The target is a YbaK/aminoacyl-tRNA synthetase-associated domain-containing protein.

Target sequence: MIMNIYQFLAEHSIEYERVDHPPVFTCEEAEQLVPPMPGTDTKNLLVRDKKGRRHFLVVLRYDTSVDLKSRARALGVSNLSFASSERLKKYLGIEPGAVSLLAIVNDIESAVEVILDADLWKARVLRCHPLVNTTTLAIRRSDIERLLRITGHRYTVLPVPKITRQDKEA

Starting minibinder sequence: MRNRFSRLERTRRYSSFFRDFLGRRFEVEIFELRDGDYVAEVPGEPELATLIPGDENPESYFENFLVQFAKFNPDYFRRR

Predicted structure:
């Protein structure tokens, strides 16, 4: 059964505001093409540890730079790498262009760990794609917490790492 | 090509081709490393060089890497 994200949200009384727009591929395009709506845009990525046994859905503010070496240290693992498109499909049932916090509803076995950056988690409302890049949903942070509880996912809030020039050469 | 992985010992290489989300074709050179990992390089694009875990399919890994790189480096693609 293909998951209908809207049926999931309705069945669990998760409210949202919805805006439809032309396809967006970057946060700069979203600023130009998405009509005004509340909330903070998110960036999402699936990463894995060195052995490929643990997977982490990392959710960030749209303007956050990512440094996998610093994030590995914060998570207490020796190394992090991006997950392949094969792993995106296996664990979240999505393609590379569709990675979103909301994809966690497809992780029925709760195999993916959710990592939320602290700067993002200060926001009261988060903007997420419902697995398409032509729609943006604004959802309250408290309802994201309920979504994660309903899907059986624990989450960790981590400080935002700071990037230095040396970190880019790892 | 010089990049941050130039010093890694390489054993074999082959080429593959990708299309990004804008439809642009990339020729990607995949190098096997002595330790079993891979390095992917795009000729003329040293910033796209990336290390790939040895238990991944290199093409599947690079496919997602390119999408994520574009998200976190939007200005890179506007130079075209």
């Amino acid at each position: 059964m293909i998951m209908n994200i809207y049926q999931f949200l309705a069945e669990h009384s998760i409210e949202y505001e919805r805006v439809d727009h032309p396809p967006v591929f970057t946060c700069e395009e979203a600023e130009q093409l998405v009509p005004p709506m509340p909330g903070t845009d998110t960036k999402n990525l699936l990463v894995r540890d060195k052995k490929g046994r643990r997977h982490f859905l990392v959710v960030l503010r749209y303007d956050t730079s990512v440094d996998l070496k610093s994030r590995a240290r914060a998570l207490g693992v020796s190394n992090l790498s991006f997950a392949s498109s094969e792993r995106l499909k296996k664990y979240l049932g999505i393609e590379p262009g569709a990675v979103s916090l909301l994809a966690i509803v497809n992780d029925i076995e709760s195999a993916v760990e959710v990592i939320l950056d602290a700067d993002l988690w200060k926001a009261r409302v988060l903007r997420c794609h419902p697995l398409v890049n032509t729609t943006t949903l604004a959802i309250r942070r408290s309802d994201i917490e309920r979504l994660l509880r309903i899907t059986g996912h624990r989450y960790t809030v981590l400080p935002v790492p700071k990037i230095t020039r040396q970190d880019k050469e790892a | 090509m010089r990049n941050r992985f130039s010093r890694l010992e390489r054993t074999r290489r082959y080429s593959s081709f990708f299309r990004d989300f804008l439809g642009r074709r990339f020729e990607v050179e995949i190098f096997e490393l002595r330790d079993g990992d891979y390095v992917a390089e795009v000729p003329g694009e040293p910033e796209l060089a990336t290390l790939i875990p040895g238990d991944e399919n290199p093409e599947s890994y690079f496919e997602n890497f390119l999408v994520q790189f574009a998200k976190f480096n939007p200005d890179y693609f506007r130079r075209r």

All structures and binding effects described here are computed predictions, not measurements.

In the first trial, aspartate in place of binder Asn64 yields a design predicted to grip the target less firmly than the starting one, which remains the current lead. From the binder's helix, asparagine hydrogen-bonds to the backbone of target Ala83 and rests against target Leu88 and Pro96. Aspartate instead engages target Ser84 and Ser85, and the pose shifts. A carboxylate cannot donate a hydrogen bond as the amide can, which may explain the loss.

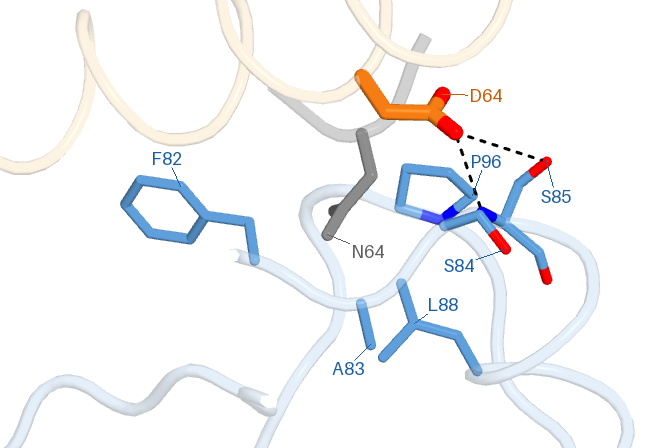
Aspartate (orange) in place of Asn64 (gray), with target residues including Ala83, Ser85 and Pro96 in blue. Each close-up shows one of several predicted models, with close polar atoms joined by dashes; some don't hold up in repeat predictions, and the text doesn't count them.

With valine in place of Ile30, predicted binding is better, and this variant becomes the current lead. Neither side chain at this strand position holds a target contact, and binder Phe21 loses its packing against target Phe25, so the contacts do not explain the gain.

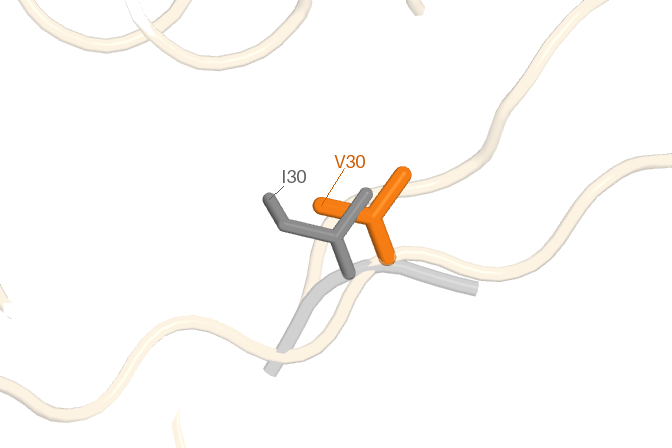
Valine in place of Ile30, with no target residue near enough to show.

Our model estimates that glutamate in place of Asp75 leaves binding about the same, and the current lead stands. Both acidic side chains at this loop position lack a lasting target contact.

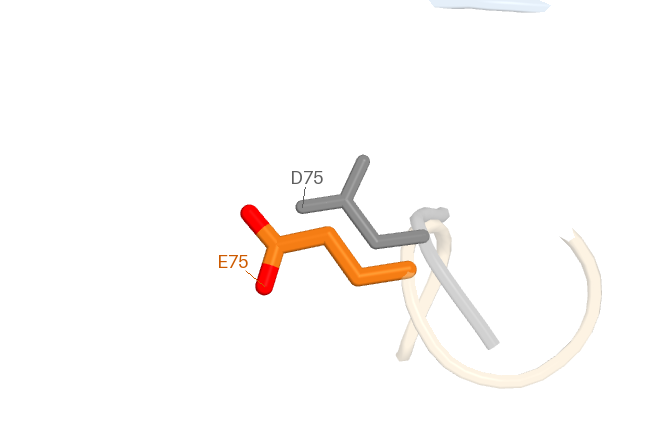
Glutamate in place of Asp75, with no target residue in range.

Predicted affinity improves with alanine in place of Gln68, glutamine in place of Lys71 and leucine in place of Phe72, and all three helix substitutions enter the current lead. Ala68 still meets target Phe82. Lys71 lies against target Lys43 and bonds to the backbone of target Asn44, whereas Gln71 hydrogen-bonds to the target's Phe25 backbone and Lys43 and touches its Thr26. Leu72 gives up the aromatic ring's packing against target Lys43, Leu60 and Ser65, keeps Val66, and adds Leu45, Phe82 and a hydrogen bond to Ser65. Binder Phe21 and Val67 also gain contact with target Phe25, while binder Pro74 meets target Glu28 as Arg78 loses its salt bridge there. A closer hydrophobic fit is plausible, but no single substitution can be credited.

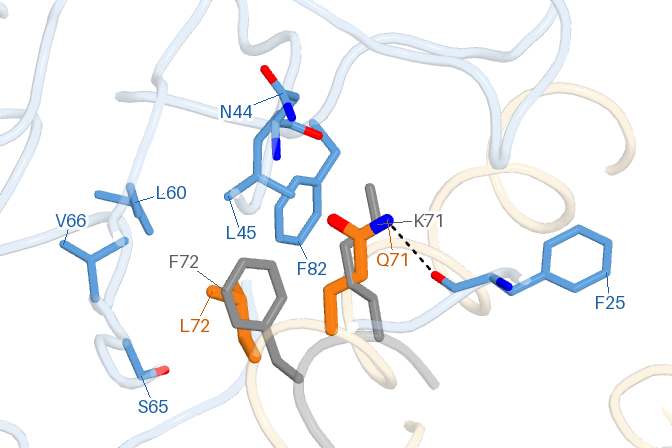
Leucine in place of Phe72 and glutamine in place of Lys71, near target Phe25, Leu45, Val66 and Phe82.

We read threonine in place of Leu48 as a large predicted loss in affinity. Neither loop residue steadily contacts the target, yet binder Ser60 loses hydrogen bonds to target Ser85 and Glu86. Leucine may support the binder's own fold.

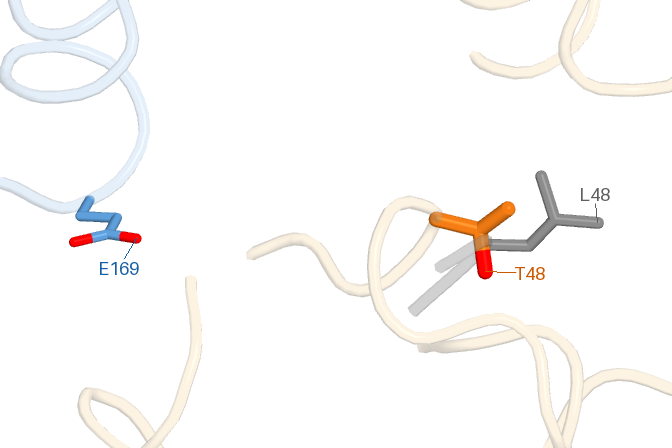
Threonine in place of Leu48, with target Glu169.

Methionine in place of Arg4, tyrosine in place of Thr50 and valine in place of Phe69 yield a binder predicted to grip far less firmly than the current lead. These loop, strand and helix positions, previously without stable contacts, now reach target Ala72, Arg71 (marginally) and Leu68, respectively. The additions may not offset losses elsewhere, including binder Phe21 against target Phe25 and binder Glu56 packing against target Arg87.

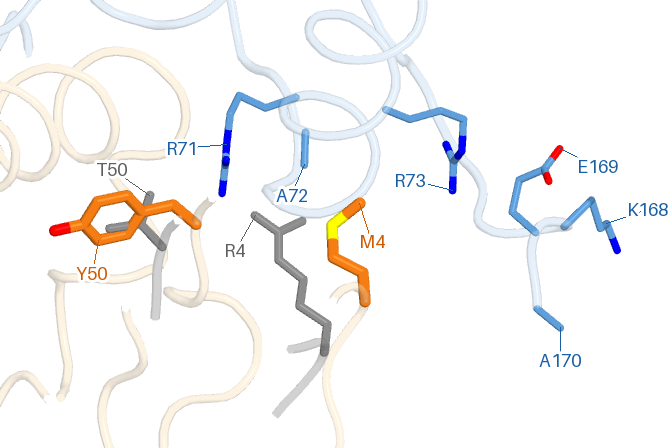
Methionine in place of Arg4 and tyrosine in place of Thr50, near target Arg71 and Ala72.

With asparagine in place of Arg4, threonine in place of Glu63 and phenylalanine in place of Val67, binding is expected to be poorer. Position 4 remains out of contact. In the helix, Glu63 hydrogen-bonds to target Ser85 and lies against target Pro96, while the shorter threonine only grazes the proline. Phe67 keeps valine's contacts and adds target Gly97, apparently without compensating.

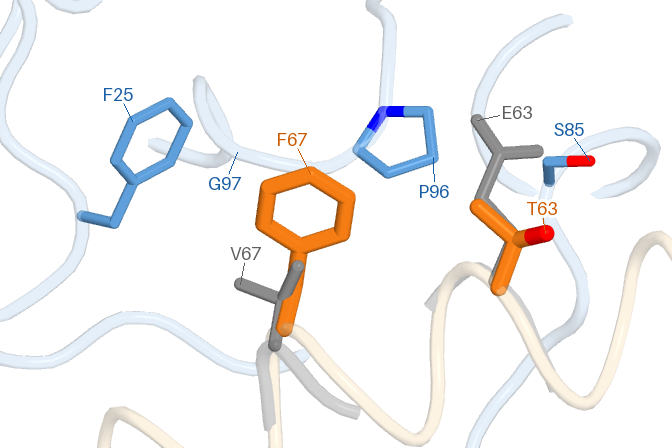
Phenylalanine in place of Val67 and threonine in place of Glu63, with target Phe25, Ser85, Pro96 and Gly97.

Our model estimates that phenylalanine in place of Leu48, glutamine in place of Glu63 and histidine in place of Arg78 greatly diminish binding. Gln63 merely brushes target Ser85, losing glutamate's hydrogen bond and packing, and His78 drops a faint loop contact with target Glu28. Phe48 has no steady target contact but could disturb the fold.

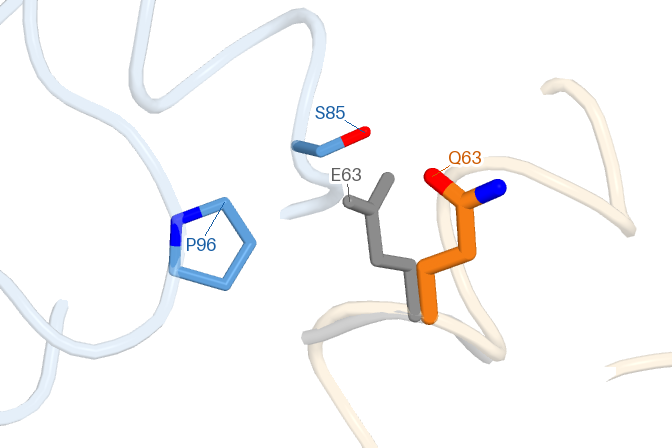
Glutamine in place of Glu63, beside target Ser85 and Pro96.

Predicted affinity falls sharply with phenylalanine in place of Ala68. Alanine touches only target Phe82, and the ring additionally reaches target Leu45 and Val99. However, binder Phe21 leaves target Phe25 and binder Ser60 loses hydrogen bonds to target Ser85. Bulk here probably pushes the helix out of its seat, so extra local contact comes at a cost elsewhere.

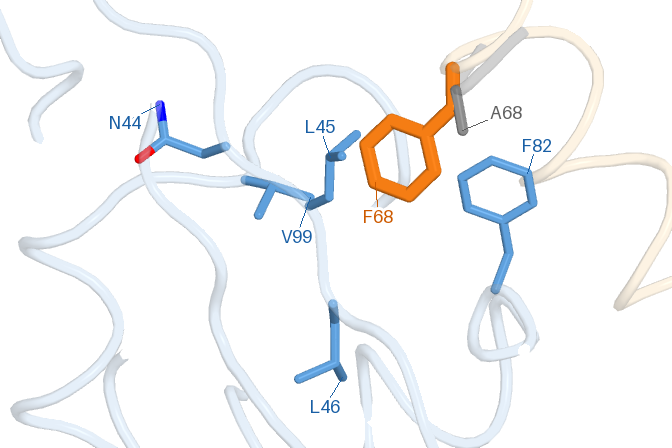
Phenylalanine in place of Ala68, among target Leu45, Phe82 and Val99.

Our reading of isoleucine in place of Val42, aspartate in place of Asn57 and glutamine in place of Ala68 is a predicted loss in affinity. Loop position 42 stays out of contact. Asn57 skims target Glu86, so aspartate brings like charges together. Gln68 retains target Phe82, but binder Phe21 and Val67 lose target Phe25. Repulsion, renewed bulk at position 68, or both may be responsible.

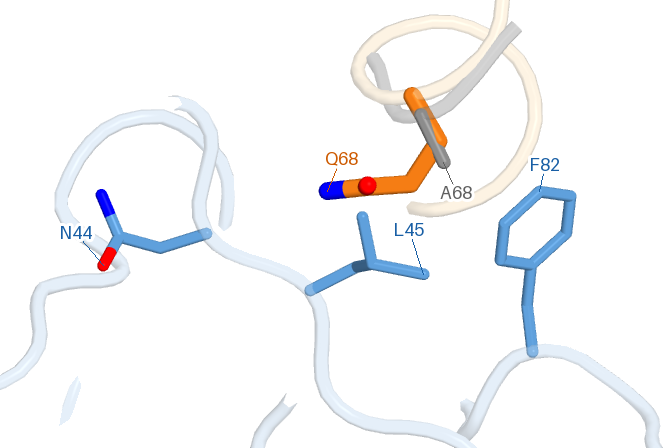
Glutamine in place of Ala68, with target Asn44, Leu45 and Phe82.

Histidine in place of Arg4, histidine in place of Asp55 and arginine in place of Tyr61 yield a binder with a far weaker predicted grip. It cannot be placed reliably on the target, so its contacts are unknown. In the current lead, Asp55 forms salt bridges with target Arg48 and Arg87, and Tyr61 lies against target Phe82 and bonds to its backbone. Removing an acid and adding a positive charge near these arginines is plausibly unfavorable.

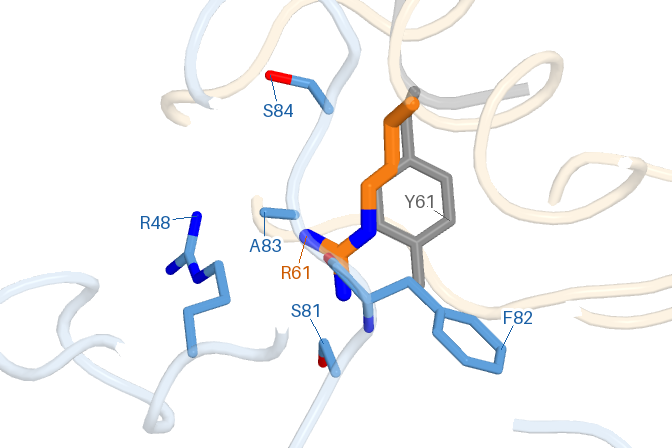
Arginine in place of Tyr61, overlaid on the current lead's pose, near target Arg48 and Phe82.

With arginine in place of Ala49, aspartate in place of Phe69 and alanine in place of Leu72, binding is expected to be much poorer. Position 49 remains without contacts, while Asp69 brings a charge to the edge of target Phe82. Ala72 keeps only target Val66, losing Leu45, Phe82 and the bond to Ser65, and probably underfills this hydrophobic patch.

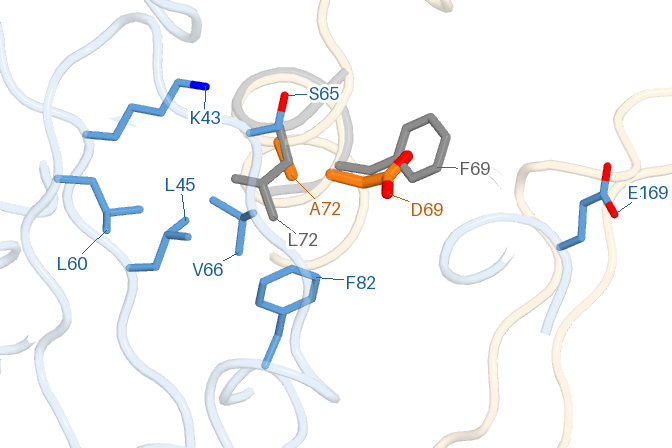
Alanine in place of Leu72 and aspartate in place of Phe69, near target Leu45, Val66 and Phe82.

Our model estimates that glutamate in place of Leu51, alanine in place of Glu56 and leucine in place of Glu63 strongly diminish binding. Strand position 51 has no lasting contact either way. Ala56 forfeits the loop's Glu56 salt bridges with target Arg48 and Arg87 and its hydrogen bond to target Ser84. Leu63 keeps target Pro96 but loses target Ser85, as do several Ser60 bonds. Erosion of this polar network is a likely cause.

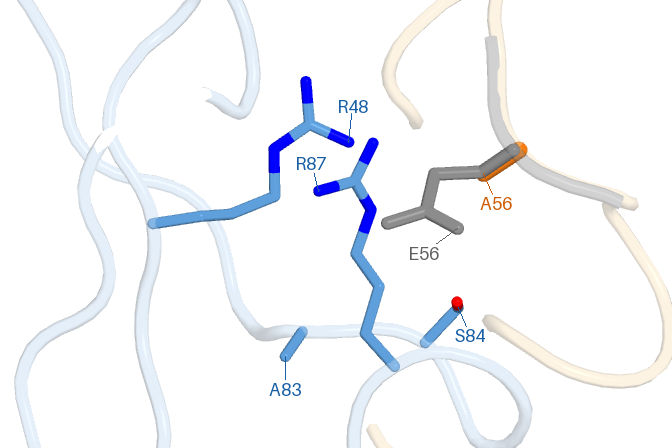
Alanine in place of Glu56, with target Arg48, Ser84 and Arg87.

Computed affinity is greatly reduced with lysine in place of Arg4, methionine in place of Glu56 and arginine in place of Phe65. No dependable binding arrangement emerges. Judging from the current lead, methionine cannot sustain the salt bridges of Glu56, and arginine puts a charge where helical Phe65 meets target Phe82.

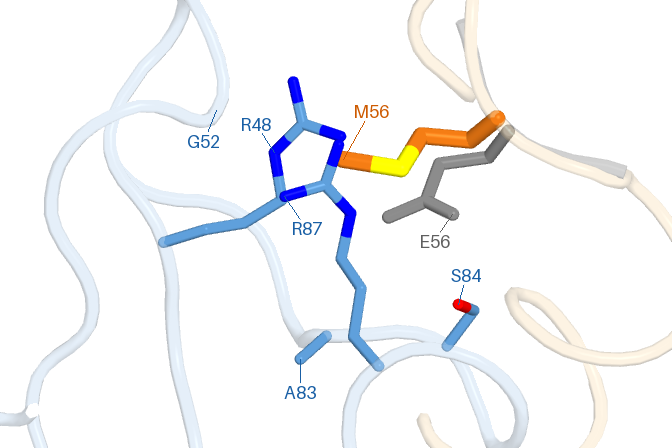
Methionine in place of Glu56, overlaid on the current lead's pose, near target Arg48 and Arg87.

We read glutamine in place of Asn64, phenylalanine in place of Gln71 and aspartate in place of Pro74 as a large predicted loss. Gln64 packs more widely but lacks the bond to the target's Ala83 backbone. Phe71 likewise exchanges hydrogen bonds for packing along target Phe25 to Cys27. Asp74 only skirts target Glu28, on which proline rests. Added surface apparently does not replace well-placed hydrogen bonds.

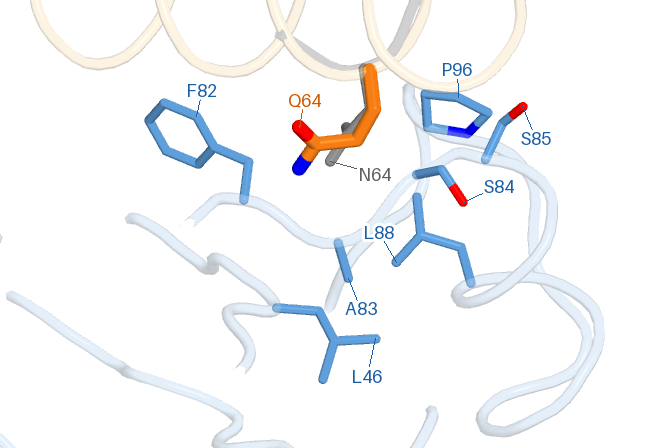
Glutamine in place of Asn64, among target Ala83, Ser84, Leu88 and Pro96.

Tyrosine in place of Phe21, tyrosine in place of Glu47 and threonine in place of Phe69 yield a binder predicted to hold less firmly. Strand residue 21 now scarcely reaches target Phe25, which binder Leu22 contacts instead. Positions 47 and 69 remain out of contact, yet Ser60 loses hydrogen bonds to target Ser85 and Glu86, suggesting a partly indirect effect.

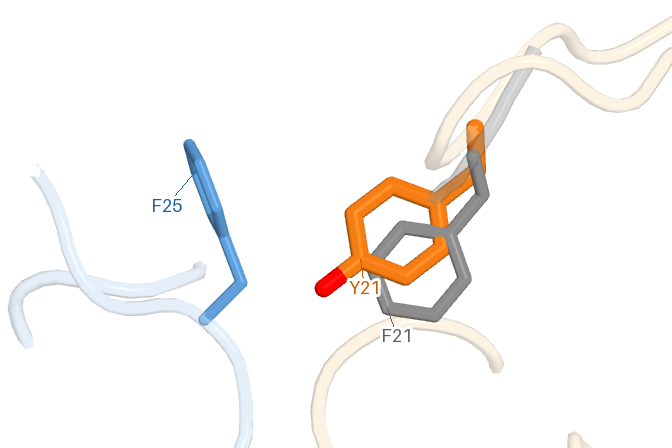
Tyrosine in place of Phe21, beside target Phe25.

The best design overall comes from the fourth trial and carries Val30, Ala68, Gln71 and Leu72. It is predicted to bind far better than the start, with a confidently modelled interface.

Final sequence: MRNRFSRLERTRRYSSFFRDFLGRRFEVEVFELRDGDYVAEVPGEPELATLIPGDENPESYFENFLVAFAQLNPDYFRRR

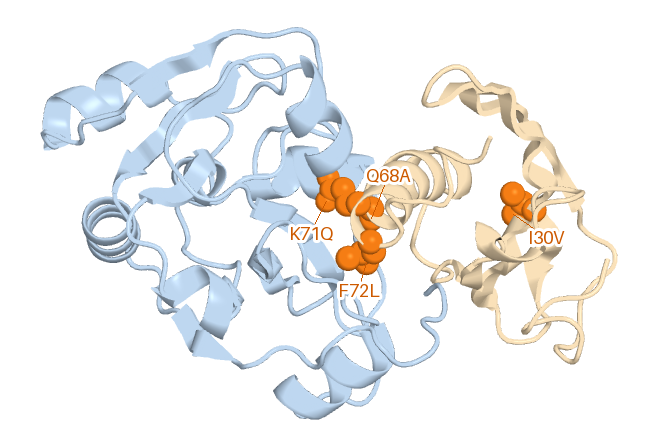
The final complex, with the target pale blue, the binder pale orange and side chains differing from the start as orange spheres.

The predictions favor an acidic binder loop, with Asp55 and Glu56 facing target Arg48 and Arg87, followed by a closely fitted helix. That helix wants hydrogen-bonding side chains: Ser60 and Glu63 for target Ser85, and the amides Asn64 and Gln71 for the target backbone. Its hydrophobic face sets Tyr61, Phe65, a small Ala68 and a medium-sized Leu72 around target Phe82, while Val67 and strand residue Phe21 cover target Phe25. Single substitutions argue against aspartate at binder position 64, an aromatic ring at 68 and threonine at 48. Combined substitutions argue, less specifically, against removing the loop acids, replacing Glu63 or Phe69, or placing charge near target Phe82.